# A minibinder against Elicitor-responsive protein 1

The binder covers a patch of β-strands and adjoining loops on Elicitor-responsive protein 1, from the grass family (Poaceae). Here phenylalanine and methionine side chains lie among arginines, lysines and acidic residues, making a surface both oily and charged. The 64-residue minibinder meets it mainly with its third helix.

Target sequence: MAGSGVLEVHLVDAKGLTGNDFLGEIGKIDPYVVVQYRSQERKSSVARDQGKNPSWNEVFKFQINSTAATGQHKLFLRLMDHDTFSRDDFLGEATINVTDLISLGMEHGTWEMSESKHRVVLADKTYHGEIRVSLTFTASAKAQDHAEQVGGWAHSFRQ

Starting binder sequence: QFTLEDFLEGDYEDDEELYRKFDQYIEDNPEKAGGRTRSNPNKYYSLFLEYRSLKMEYDDYLAQ

In silico complex, binder last:
Amino acid sequence: MAGSGVLEVHLVDAKGLTGNDFLGEIGKIDPYVVVQYRSQERKSSVARDQGKNPSWNEVFKFQINSTAATGQHKLFLRLMDHDTFSRDDFLGEATINVTDLISLGMEHGTWEMSESKHRVVLADKTYHGEIRVSLTFTASAKAQDHAEQVGGWAHSFRQ
Amino acid sequence: QFTLEDFLEGDYEDDEELYRKFDQYIEDNPEKAGGRTRSNPNKYYSLFLEYRSLKMEYDDYLAQ
């Protein structure tokens, strides 16, 4: 039986977003990020008037239940260009494999992937900027209770 | 003919396999593309992302 926990995503900023402009003209973009883990989605605010180097500094939380999943755990960061009067355009996506983060967090109680840059790519996998995030996974007490043996508590920082 | 149920019930190792099965589904059911074809790769990829989200919803529903 696997455990559960909370994945916390700190969305910092993005840089170098080029978008897809068939006419060769660079229009203004108002980027936002859809952060997705499995069926859970969270949307950032729209970064207005910041061009291709937006900043959000927002935190999102996802409930993780590893008992239902086999294989790899992925976090998707989908960059979108907001338009009030037409469909928002896809600017690219970064994908972060969080399988090891979750496993280490289950083993140690909490684990962090420090702030780092991740490539934003279009369908052809070409580079169209980068997005900066940090991640923390914190395991629930139920997972630790299930793994106990002689009644001991594994973490001592809790009073 | 590859159906929506066939797509949703599949086990896929990675996004490339998922994309190939999505692509097969659209080829067998072209009316589901809603005018988003391979000739516009970013719009076609956006359609793929909608089906990826649907697959994730299906998988989560089954896991309940």

All structures and binding effects described here are computed, and none is measured. Each step edits the running best, initially the starting binder, and is compared with it.

1. D15S, in helix 2, decreases predicted affinity. The binder's Asp15 only grazes the target's Lys74 and Phe76, and serine makes no lasting contact. A negative charge near the lysine may be useful even without a close pairing. Aspartate stays.

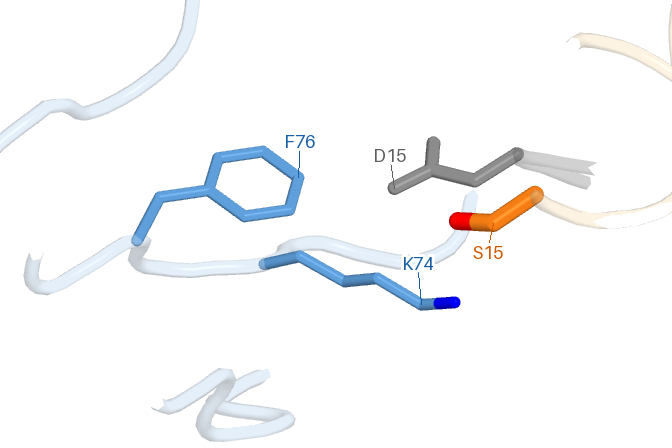
D15S beside target Lys74 and Phe76, with the old side chain in gray, the new one in orange and target residues in blue. Throughout, dashed lines are the polar contacts of just the one model drawn; some don't hold up in repeat predictions, and the text doesn't count them.

2. With D60G, late in helix 3, predicted binding is much weaker. The binder's Asp60 forms a salt bridge with target Arg38 and hydrogen-bonds to both the backbone and side chain of target Ser39. The variant cannot be placed reliably, but glycine has no side chain to grip this loop and may also loosen the helix. The edit is dropped.

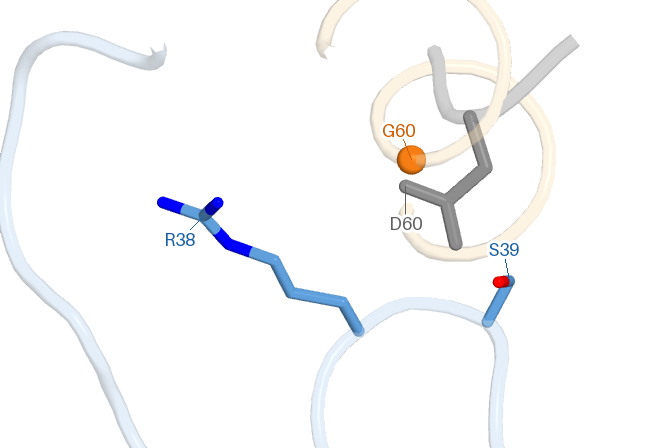
D60G with target Arg38 and Ser39.

3. R52L, in the middle of helix 3, is predicted to destabilize the complex greatly. The binder's Arg52 lies against target Phe76 and pairs with target Glu93, although the target's positive Arg78 is close by. No dependable arrangement emerges for the variant. Leucine offers hydrocarbon but lacks the reach and charge that this site probably needs, and arginine is kept.

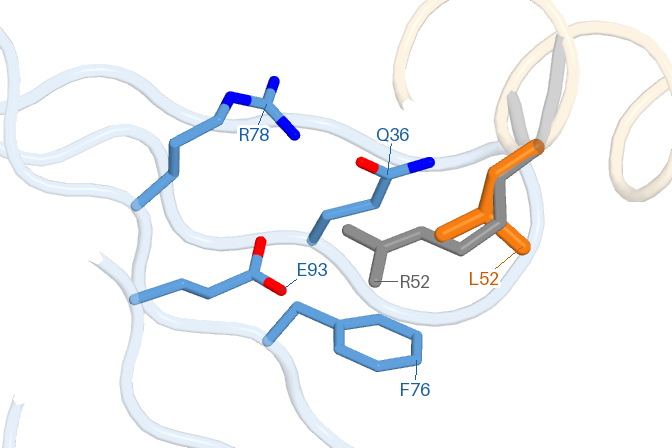
R52L, laid onto the earlier design's pose, with target Gln36, Phe76, Arg78 and Glu93.

4. N40E and L49E together have a strongly negative predicted effect. The binder's Asn40, in a loop, has no persistent partner, whereas its Leu49, in helix 3, rests on target Phe90. Putting a carboxylate against that ring is a plausible cause, but the variant's placement is uncertain and the edits are not tested separately. Neither is kept.

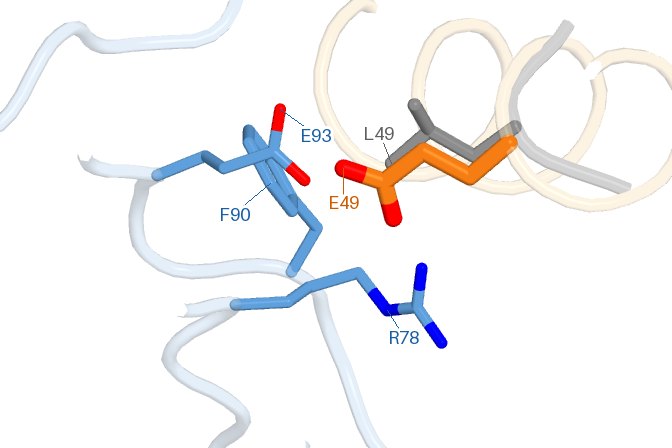
L49E with target Arg78, Phe90 and Glu93.

5. N42T, early in helix 3, leaves predicted affinity about the same. The binder's Asn42 sits against target Leu122, while threonine brushes target Phe90 and Ala123. This edge of the site seems to accept either small polar residue, and the running best keeps asparagine.

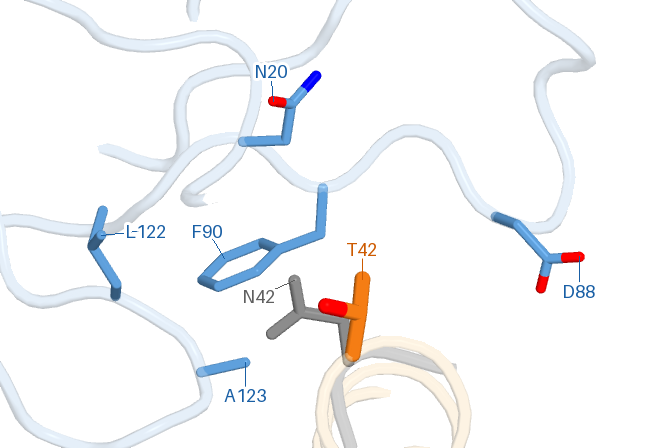
N42T with target Asn20, Asp88, Phe90, Leu122 and Ala123.

6. M56D makes the design far less likely to bind, by the model. The binder's Met56, on helix 3, nestles against target Arg38 and Phe76. The variant has no reliable bound structure. Although aspartate might attract the arginine, it is probably too short and too costly to strip of water to cover the phenyl ring. The edit is discarded.

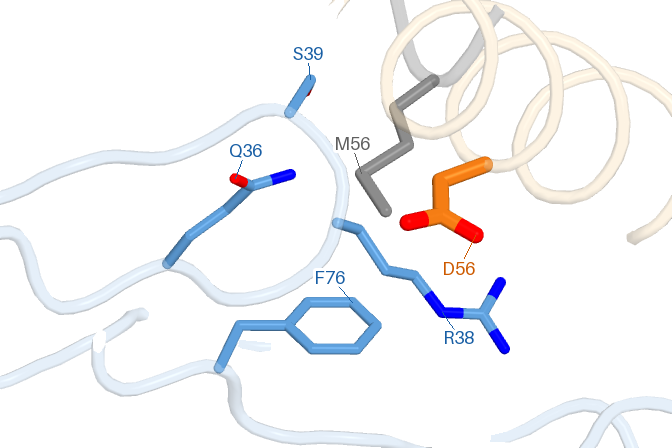
M56D with target Gln36, Arg38, Ser39 and Phe76.

7. M56F, at the same position, increases predicted affinity. Phenylalanine preserves the contacts with target Arg38 and Phe76 and also reaches target Ser39. A broad, rigid ring may fit against an arginine and another aromatic better than flexible methionine does. This design becomes the running best.

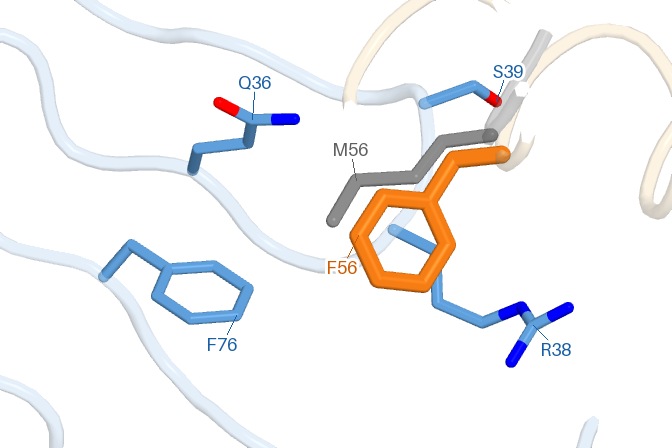
M56F with target Gln36, Arg38, Ser39 and Phe76.

8. Predicted binding is weaker with D60E. Glutamate retains the hydrogen bonds to target Ser39 but loses the salt bridge to target Arg38 and the close packing on both. Elsewhere, binder Arg36 comes near the like-charged target Arg87. Since the edit conserves charge, the extra methylene probably spoils the fit to the loop. Aspartate remains.

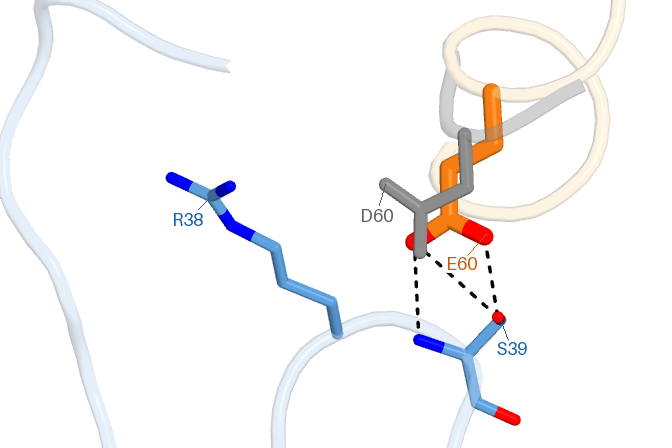
D60E with target Arg38 and Ser39.

9. A63E, near the binder's C-terminus, has an essentially neutral predicted effect. Alanine makes no regular contact, while glutamate adds a salt bridge to target Arg38. An ion pair at a helix end may barely repay its cost in lost hydration and mobility. The edit is not carried forward.

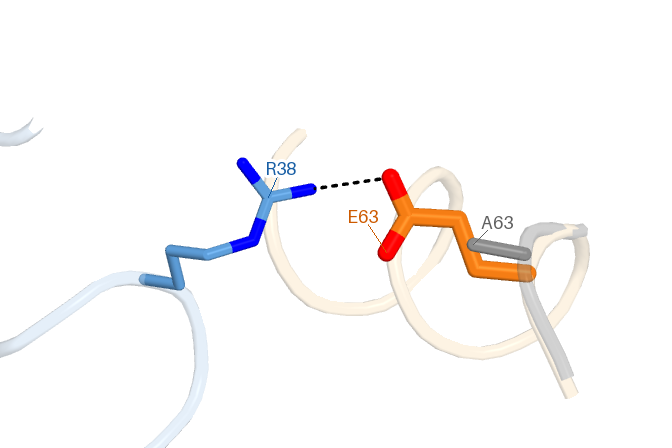
A63E with target Arg38.

10. Predicted affinity decreases with E57D, in helix 3. Both side chains only skim target Ser39, and binder Asn42 gains a hydrogen bond to the backbone of target Phe90, so the contacts do not explain the loss. Aspartate's lower helix propensity may contribute. Glutamate is retained.

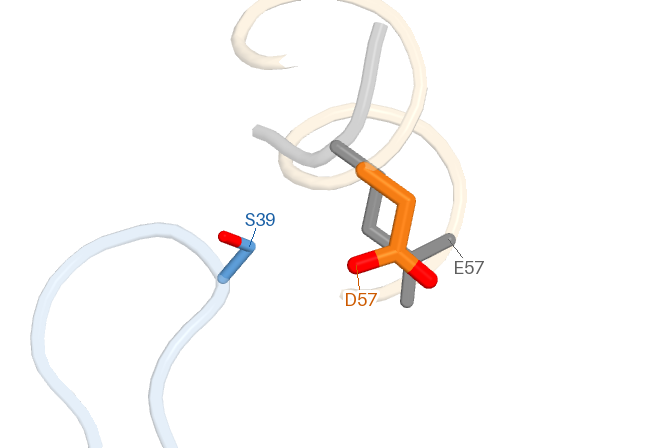
E57D with target Ser39.

11. S46M and S53T, both in helix 3, are together predicted to stabilize the complex. The binder's Ser46 hardly reaches target Phe90, whereas Met46 settles against it. Binder Thr53 keeps the hydrogen bond that serine makes to target Gln36, and binder Asn42 gains one to target Asp89. Better cover of the ring is a reasonable explanation, though neither edit can be credited alone. Both enter the running best.

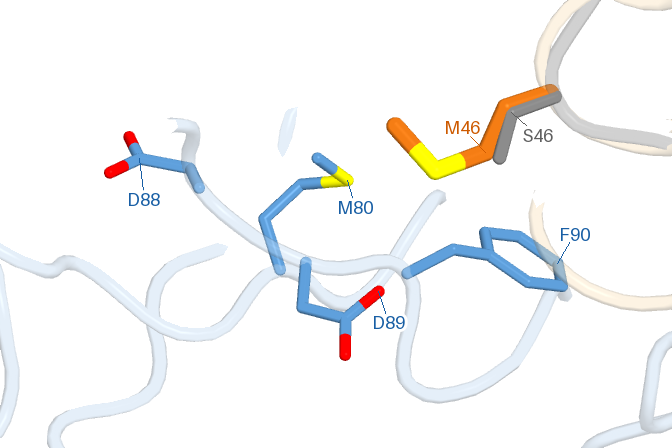
S46M with target Met80, Asp88, Asp89 and Phe90.

12. R52K sharply decreases predicted affinity. Lysine still touches target Phe76 and pairs with target Glu93, and it avoids the close approach to target Arg78. However, binder Asn42 loses its contacts with target Asp89 and Phe90, and binder Asp60 loses its packing against target Arg38. Arginine's flat guanidinium group may seat the helix in a way that charge alone cannot. Arginine stays.

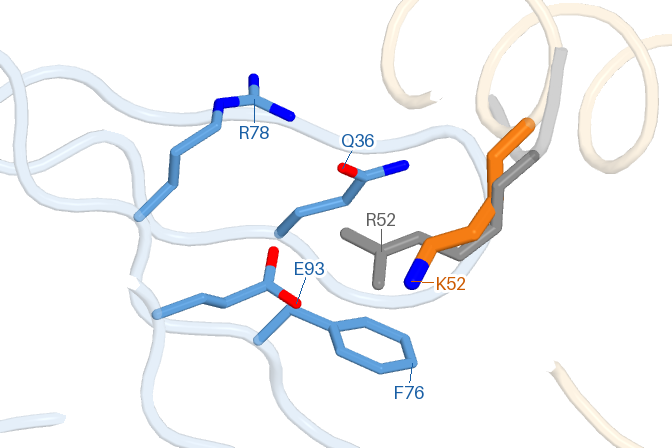
R52K with target Gln36, Phe76, Arg78 and Glu93.

13. With L49I, predicted binding is stronger. Leucine contacts target Phe90, while isoleucine leans on target Arg78, and binder Met46 now also reaches target Arg78 and Met80. The improved packing appears to outweigh the hydrogen bonds lost between binder Asn42 and target Asp89 and between binder Asp60 and target Ser39. The variant becomes the running best.

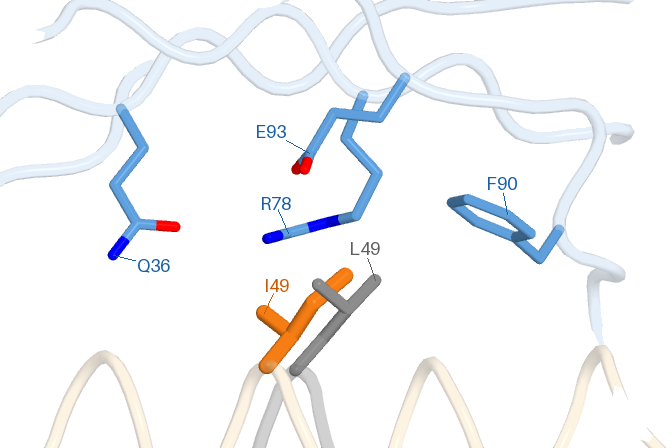
L49I with target Gln36, Arg78, Phe90 and Glu93.

14. The predicted effect of R52V is strongly negative. Valine makes no sustained contact, giving up arginine's hold on target Phe76 and Glu93. Binder Tyr45 gains a contact with that glutamate, apparently too little to compensate for so short a side chain. The running best is unchanged.

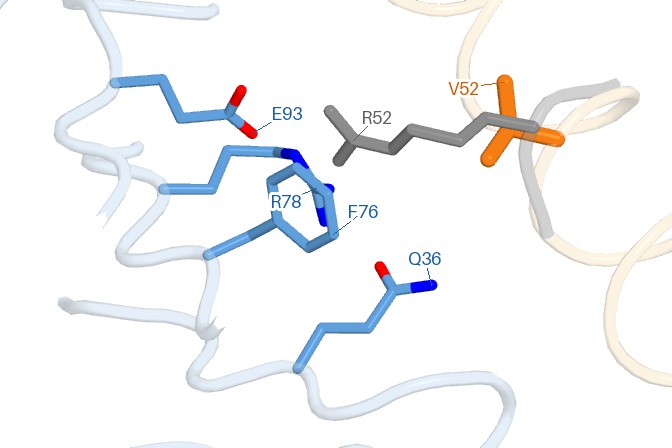
R52V with target Gln36, Phe76, Arg78 and Glu93.

15. F56Y leaves the design about as likely to bind, by the model. Tyrosine lies against target Arg38 and Phe76 just as phenylalanine does, which suggests that the ring does the work and the hydroxyl adds little. Phenylalanine is kept.

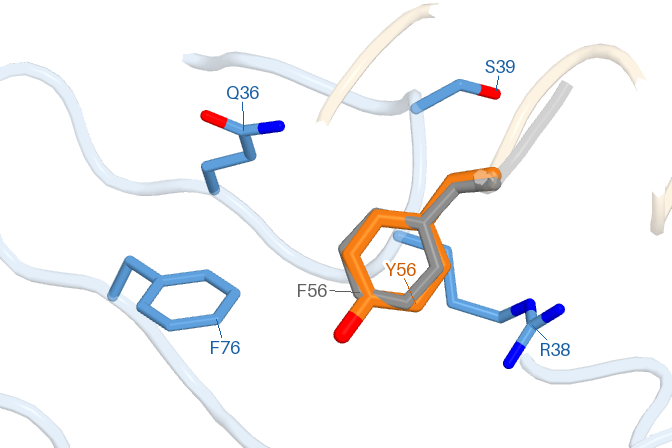
F56Y with target Gln36, Arg38, Ser39 and Phe76.

16. I49Q and D60Y together are predicted to destabilize the complex severely. Binder Gln49 stays against target Arg78 and hydrogen-bonds to it and to target Glu93. Binder Tyr60 touches target Arg38 and Ser66 but cannot form aspartate's salt bridge. Binder Met46 loses contact with target Arg78, and binder Lys43 nears the positive target Arg87. New contacts from binder Asn42 and Tyr45, to target Asp89 and Lys125 respectively, do not make up the difference. The missing ion pair and reduced nonpolar packing may both matter, and neither edit is kept.

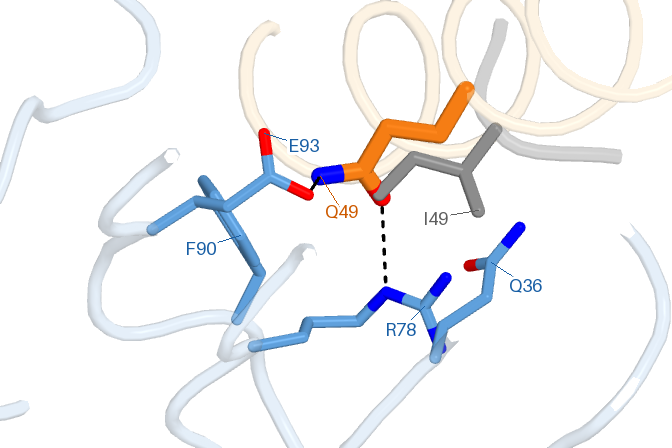
I49Q with target Gln36, Arg78, Phe90 and Glu93.

The best design overall comes from step 13 and carries S46M, L49I, S53T and M56F. Its predicted binding is far stronger than that of the starting binder, and its interface is modelled with confidence.

Final binder sequence: QFTLEDFLEGDYEDDEELYRKFDQYIEDNPEKAGGRTRSNPNKYYMLFIEYRTLKFEYDDYLAQ

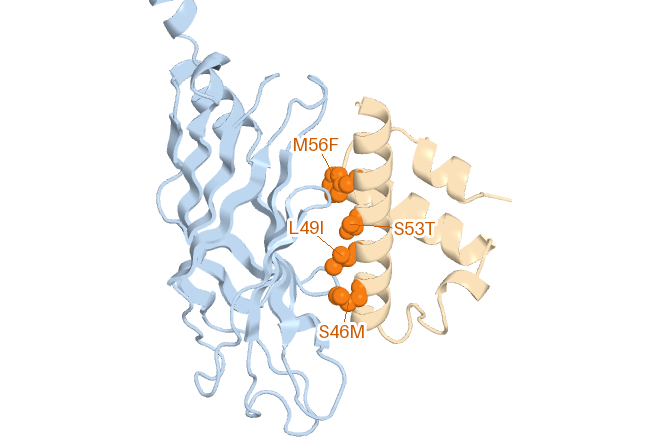
The whole final complex, with the target in pale blue, the binder in pale orange and the side chains that differ from the start as orange spheres.

The predictions favor a helix that combines nonpolar packing with precisely placed charges. Binder position 52 calls for arginine, lying on target Phe76 and paired with target Glu93. Position 60 calls for aspartate, paired with target Arg38. Between them, position 56 does best with an aromatic ring, phenylalanine or tyrosine, against target Arg38 and Phe76.

Earlier in the helix, the favored binder residues are Met46, spanning target Arg78, Met80 and Phe90, and Ile49, against target Arg78. Binder Thr53, tested only together with Met46, maintains the hydrogen bond to target Gln36. Binder Asn42 and the unedited Tyr45 help cover target Phe90, while binder Asp15 pairs with target Lys74 in the final model.

The predictions argue against leucine, valine or even lysine at binder position 52, glycine or glutamate at 60, aspartate at 56 or 57, and serine at 15. Polar residues at 49 and tyrosine at 60 are also suspect, though they appear only in paired edits. On this surface, an added salt bridge or hydrogen bond does not by itself ensure stronger predicted binding, and side-chain shape matters even when charge is conserved.